Designing a minibinder against RimM

A loop threonine in ribosome maturation factor RimM, from Thermoanaerobacter sp., offers a binder both a side chain to pack against and a backbone to hydrogen-bond with. The starting design, a 65-residue minibinder, uses both. All structures and outcomes here come from computation, so each verdict reflects a predicted interface and no measured affinity.

Target: MADYYNVGKVTSAHGIKGEVKVYPLTNVPERFYDLEYVWIFDDQQRPHKYDIEYVKIISKGVCVKLKGIDTRGDAEKLKGAFLKVDSQNALELEENEYFIKDLVGMKVYTEEGSFLGTLVEVLKTGANDVYVIKTEEREILIPAIKEVVKKVDVDNKVMVVHLLEGL

Starting design: SIEEEIRGLLRFSYENLKKQPGVSEKKIQRALNVLKNLFYDYVKRGKSLYEMVYKGGVKSKVYFV

Modelled complex:
């Protein structure tokens, strides 16, 4: 039996041409741009495949146009529906994307080679994640951005960071 | 405005952090301060918040299976 994973929930119709407003259930709303299709289950729990025509990320969520959903009435019928992906799309990692289970326990070093501490927690904010690093004296918090996180070696459990002054 | 956008992102982040079990309110506020400083730094450098949030981040994923 195929596995399906929720990535969003339709909250309302958007406009008159069949667009839907979607509350993202993923940390990476930009991933909607990479999806070619989604699944929506009907009232009888039967999966229906909908090709995605386009996606727009807006300040209040994600706007999605599905092929075949062309009117406000069509879109309104989808209110409350979950958008799902199959397992192929749910487990794929992109560059600079890591499982939390692989990050926790990493030894964290500065670019100069100094041991900073151990990564003990990932705080998922929905915007930029925040890493909690336990040092000898305290916990420090750093933003998980490419400018800061310079190397992630999952096999050796090592992370290298560039510490920003004034943060 | 930029200020309204930053405020919205911080409120969104607060709501998400409240859902994460075991995270104290004090740690939430520390994390929000880190994000606030980051957002303002990007704005001062003439960069967009969209680029920082959606393209400049290192992403993490909960293992579903």
């Amino acid at each position: 039996m195929a596995d399906y994973y929720n990535v969003g929930k339709v909250t309302s119709a958007h406009g008159i041409k069949g667009e839907v407003k979607v509350y993202p259930l993923t940390n990476v709303p930009e991933r909607f741009y990479d999806l070619e299709y989604v699944w929506i289950f009907d009232d009888q729990q039967r999966p229906h495949k909908y090709d995605i025509e386009y996606v727009k990320i807006i300040s209040k969520g994600v706007c999605v146009k599905l092929k075949g959903i062309d009117t406000r009435g069509d879109a309104e019928k989808l209110k409350g529906a979950f958008l799902k992906v199959d397992s192929q799309n749910a487990l794929e990692l992109e560059e600079n994307e890591y499982f939390i289970k692989d990050l926790v326990g990493m030894k964290v070093y500065t670019e100069e080679g100094s041991f900073l501490g151990t990564l003990v927690e990932v705080l998922k904010t929905g915007a930029n994640d925040v890493y909690v690093i336990k040092t000898e004296e305290r916990e420090i918090l750093i933003p998980a951005i490419k400018e800061v996180v310079k190397k992630v070696d999952v096999d050796n459990k090592v992370m290298v960071v560039h510490l920003l002054e004034g943060l | 405005s930029i200020e309204e956008e930053i405020r919205g992102l911080l409120r969104f982040s607060y709501e998400n952090l409240k859902k994460q079990p075991g995270v104290s309110e004090k740690k939430i506020q520390r994390a929000l301060n880190v994000l606030k400083n980051l957002f303002y730094d990007y704005v001062k450098r003439g960069k967009s918040l969209y680029e920082m949030v959606y393209k400049g981040g290192v992403k993490s994923k909960v293992y579903f299976v």

The binder's first two helices surround this threonine, target T125, and the second runs on across target V130, L141 and P143. A third helix lies by target A127 and N128. Binder K59 and K61 then form a short strand that pairs with the backbone of target N96, Y98 and I100. Each trial makes a replacement in the working design, the best one so far.

In trial 1, V53→I is predicted to improve binding. Both side chains, in the binder's third helix, rest against target A127. Isoleucine's extra carbon may fill the space beside this small residue more fully, although the contact partner is unchanged. I53 enters the working design.

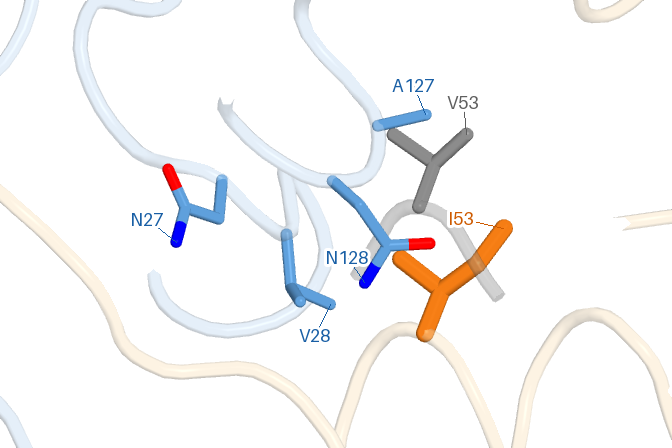
V53→I near target A127 and N128, with the old side chain gray, the new one orange and target residues blue. Here and below, any dashes link polar atoms that lie close in one sampled model; the text goes by what most predictions agree on, which may be fewer bonds.

Trial 2, F64→Y, is predicted to be neutral. Either ring, in the binder's tail, only grazes target Y5, and the added hydroxyl finds no partner on the target. Binder K61 gains a contact with target L93, but F64 stays.

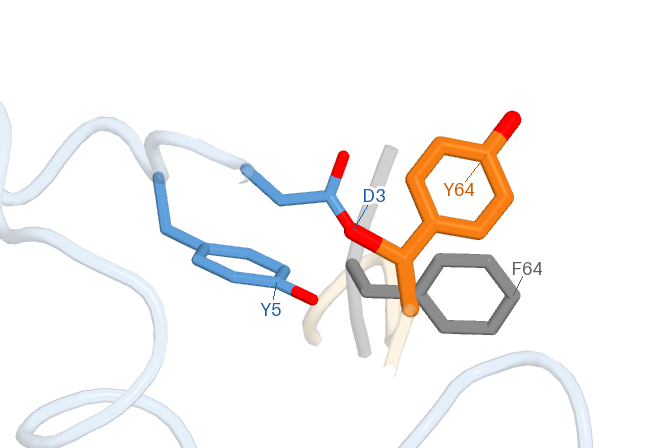
F64→Y, superimposed, with target D3 and Y5.

With G56→H in trial 3, the ranking holds level. This third-helix residue hydrogen-bonds to target K146 backbone to backbone, which histidine does just as glycine does. Glycine is retained.

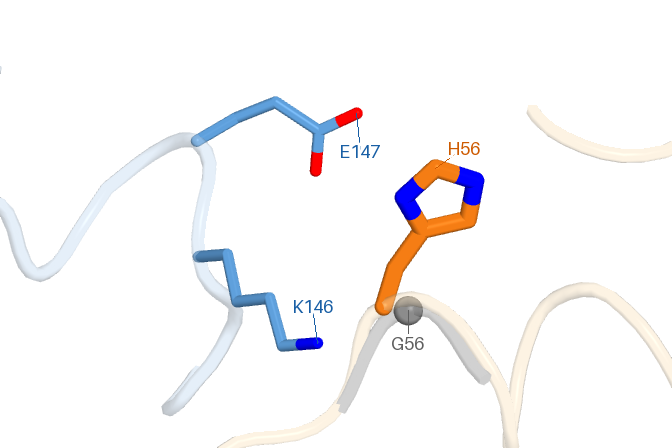
G56→H, superimposed, with target K146 and E147.

Trial 4 tests K59→R, which comes out even. Arginine preserves the binder strand's backbone bonds to target N96 and Y98 and its packing on E97, while adding a salt bridge to target D34. Exposed ion pairs compete with water, which may explain the lack of gain. K59 remains.

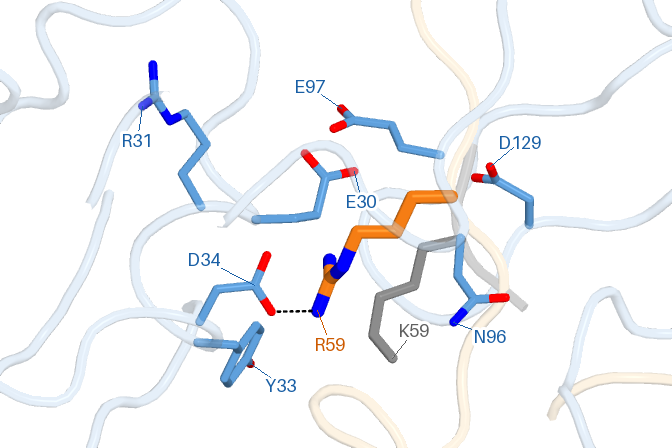
K59→R with target D34, N96 and E97.

I53→F, in trial 5, ranks worse. The ring touches target N128 as well as A127, so a wider contact is not necessarily a better one. A rigid aromatic group may fit this loop less well than isoleucine, which is kept.

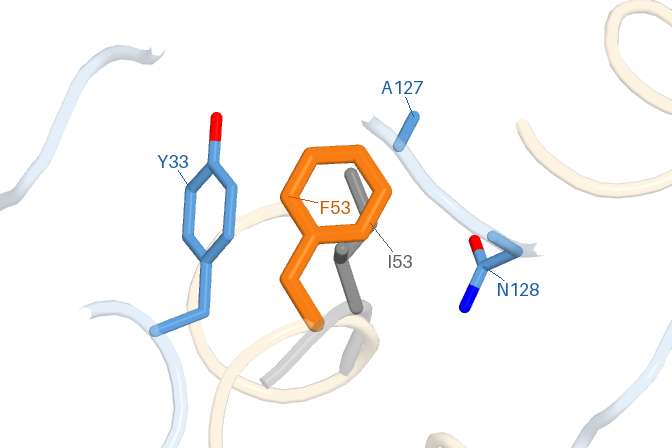
I53→F, superimposed, with target Y33, A127 and N128.

Trial 6 introduces R30→M, with a neutral prediction. In the second helix, methionine gives up arginine's hydrogen bond to the backbone of target E139 but still lies against L141. Binder K61 also loses contact with target E97. The nonpolar part of residue 30 appears sufficient, though R30 stays.

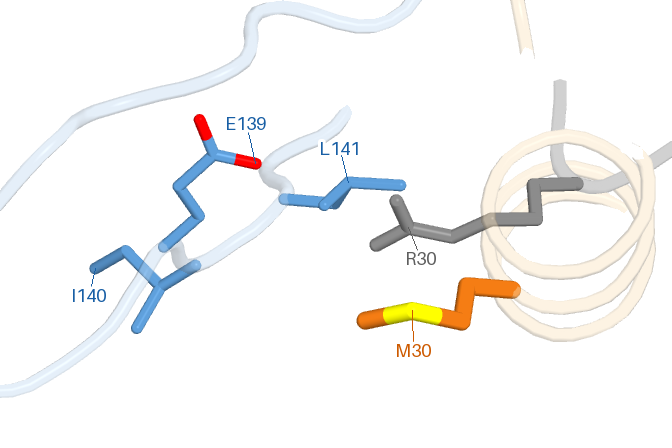
R30→M with target E139, I140 and L141.

In trial 7, S60→Q comes out neither ahead nor behind. Glutamine retains serine's packing on target I100 and a hydrogen bond to D129. The binder strand loses backbone bonds to target K124, D129 and I100, while binder F64 settles against target Y5 and V58 leaves target K146. The interface seems to absorb this adjustment, and serine is kept.

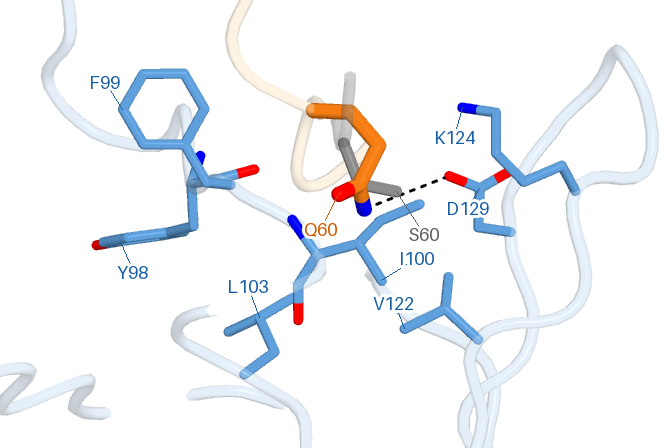
S60→Q, superimposed, with target I100, K124 and D129.

Trial 8, I53→L, is predicted to be deleterious. Leucine touches target A127 just as isoleucine does, so the contacts do not explain the difference. Since these residues are isomers, and both valine and phenylalanine also trail isoleucine, the position probably selects for shape as well as size. I53 stays.

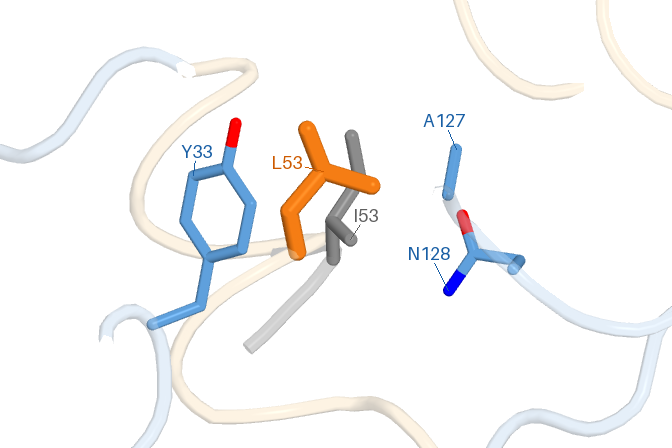
I53→L, superimposed, with target Y33, A127 and N128.

The replacement in trial 9, F12→Y, leaves the prediction about where it was. Both rings lie on target G126, whose lack of a side chain lets the binder's first helix approach the loop backbone. The hydroxyl adds no target contact, and F12 is retained.

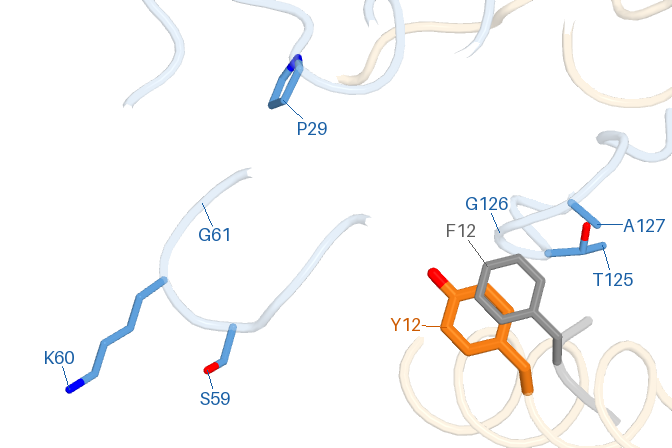
F12→Y with target T125, G126 and A127.

F64→D ranks about the same in trial 10. Aspartate has no lasting contact with the target, where phenylalanine only brushes Y5. Elsewhere, binder Y50 meets target Y33 and binder S60 gains a hydrogen bond to target K124. Tolerance of both tyrosine and aspartate suggests that position 64 contributes little. F64 remains.

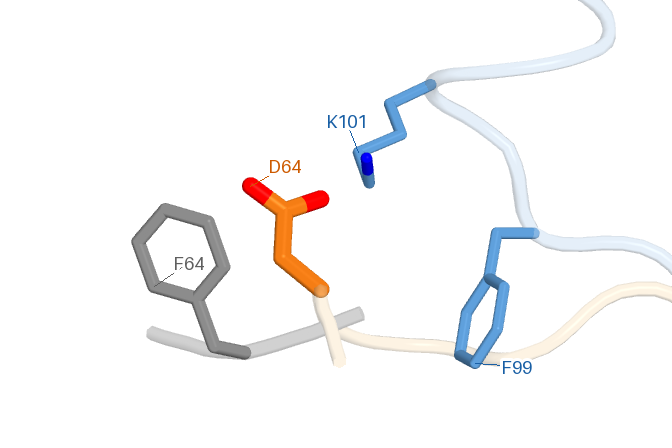
F64→D, superimposed, with target F99 and K101.

Trial 11 makes V62→P, which comes out ahead in the prediction. Valine, just past the binder strand, packs against target I100, whereas proline only skims F99 and I100. Nearby, binder S60 gains a hydrogen bond to target K124, but the neutral F64→D gains that bond too. A plausible explanation is that proline restricts the backbone and steadies the adjoining strand. P62 joins I53 in the working design.

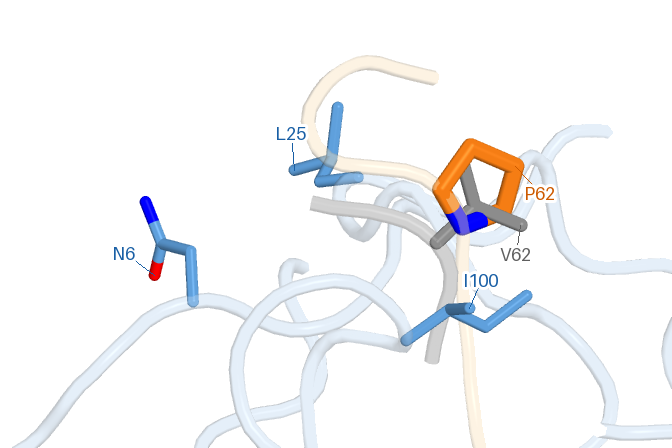
V62→P with target N6, L25 and I100.

In trial 12, A31→I is predicted to impair binding. Alanine in the second helix sits against target V130, and isoleucine reaches L123 as well. However, binder L17 and V23 both lose L123, and binder Q20 loses its bond to the backbone of target V122. The larger side chain seems to displace its neighbors, a cost that new salt bridges from binder R30 and K59 do not offset. A31 is kept.

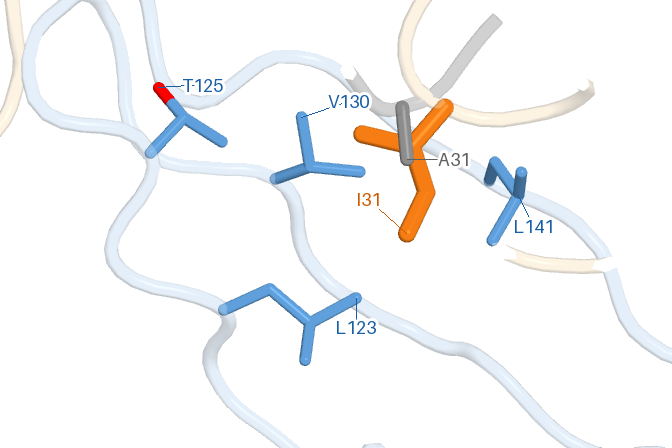
A31→I with target L123, T125, V130 and L141.

L35→Y comes out behind in trial 13. Leucine in the second helix nestles among target T125, N128 and V130. Tyrosine trades T125 for P143 and hydrogen-bonds to the backbone of target D129 and A144. Despite some gains elsewhere, binder S13 loses its bond to target T125, L38 leaves target N128, and I53 leaves target A127. The ring probably disturbs the fit around the whole loop, and leucine stays.

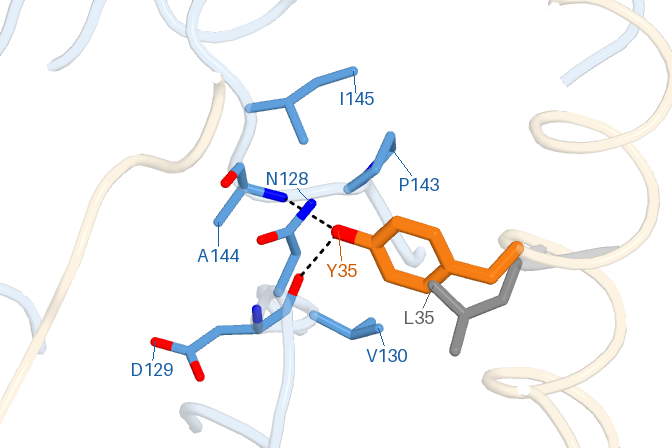
L35→Y, superimposed, with target N128, D129, V130, P143 and A144.

For K27→Y, in trial 14, the prediction is deleterious. Lysine in the second helix forms salt bridges with target E121 and E139 while its aliphatic stem lies on L123. Tyrosine contacts only E139, through packing and a hydrogen bond. Lost charge, awkward bulk or both could be responsible. K27 is retained.

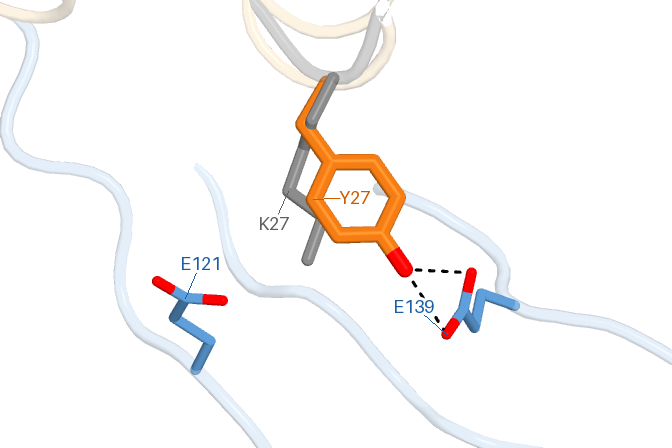
K27→Y, superimposed, with target E121 and E139.

Trial 15, K61→R, is predicted to make little difference. Arginine keeps the strand's backbone bonds to target Y98 and I100 and its packing on E97 and F99. It adds a salt bridge to E97 but remains near the like charge of target R31, while binder V34 loses target L141 and S60 loses a bond to target K124. These changes may cancel, and K61 stays.

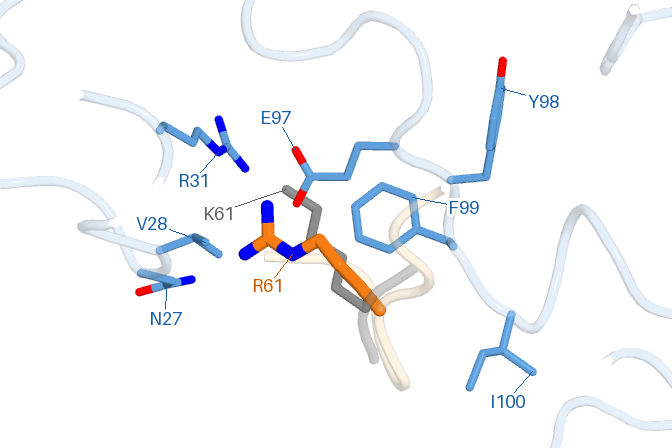
K61→R with target R31, E97, Y98, F99 and I100.

In trial 16, K27→Q ranks level with the working design. Like tyrosine, glutamine gives up the salt bridges and target L123, and hydrogen-bonds to E139. Here, however, binder Q20 bonds to target E121 and binder R30 pairs with target E139, easing away from target R138. Positive charge at position 27 thus seems dispensable when a flexible side chain lets neighbors serve the acidic patch. Lysine nevertheless remains.

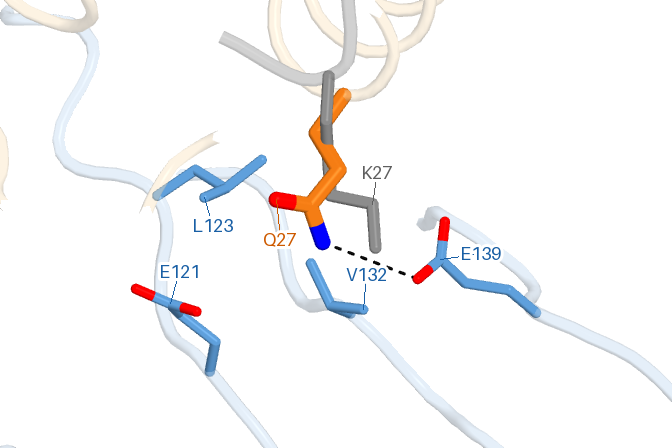
K27→Q with target E121, L123, V132 and E139.

Trial 17 tests G57→S, which is predicted to be neutral. Glycine, in the loop after the third helix, lightly touches target N128, A144, I145 and K146. Serine makes a hydrogen bond to N128, while binder V34 loses contact with target L141. With no net gain, G57 is kept.

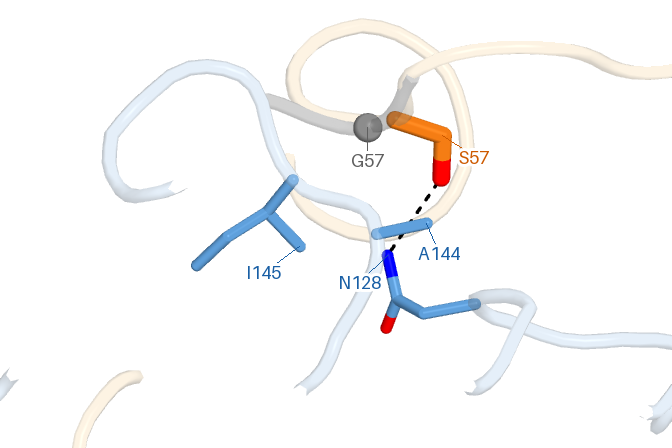
G57→S with target N128, A144 and I145.

The best design overall is V53→I/V62→P, which ranks better than the start and has a confidently predicted interface.

Final design: SIEEEIRGLLRFSYENLKKQPGVSEKKIQRALNVLKNLFYDYVKRGKSLYEMIYKGGVKSKPYFV

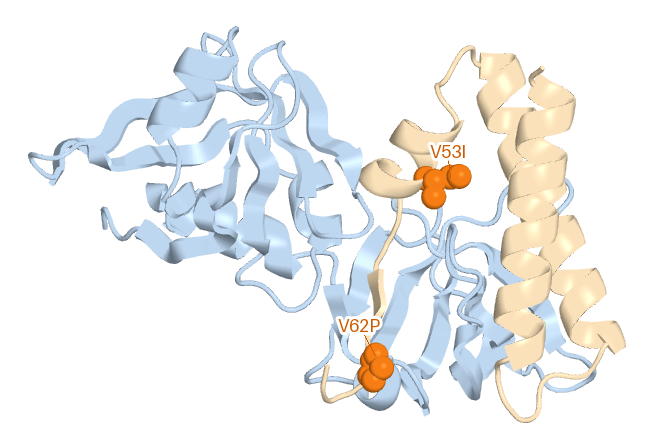
The final complex, with the target pale blue, the binder pale orange and the side chains that differ from the start as orange spheres.

For this target, the predictions favor a close nonpolar fit around the stretch from L123 to V130. On the binder, that means a small residue at 31, leucine rather than tyrosine at 35, and isoleucine at 53, with L17 and V23 left in place on target L123. Binder S13 and Q20 supply polar side chains to the target backbone, and either phenylalanine or tyrosine at 12 covers target G126. The acidic patch at target E121 and E139 suits a flexible lysine or glutamine at binder position 27.

The other side of the modelled interface rests on backbone pairing by binder residues 56, 58, 59 and 61, with V58 packed among target Y98, I145 and V149, and proline preferred to valine at 62. Extra salt bridges from the strand bring no predicted gain, and binder positions 30, 56, 57, 60 and 64 tolerate the replacements tried. The predictions chiefly disfavor aromatic rings at 27, 35 and 53, leucine at 53, and added bulk at 31, even where these create new contacts.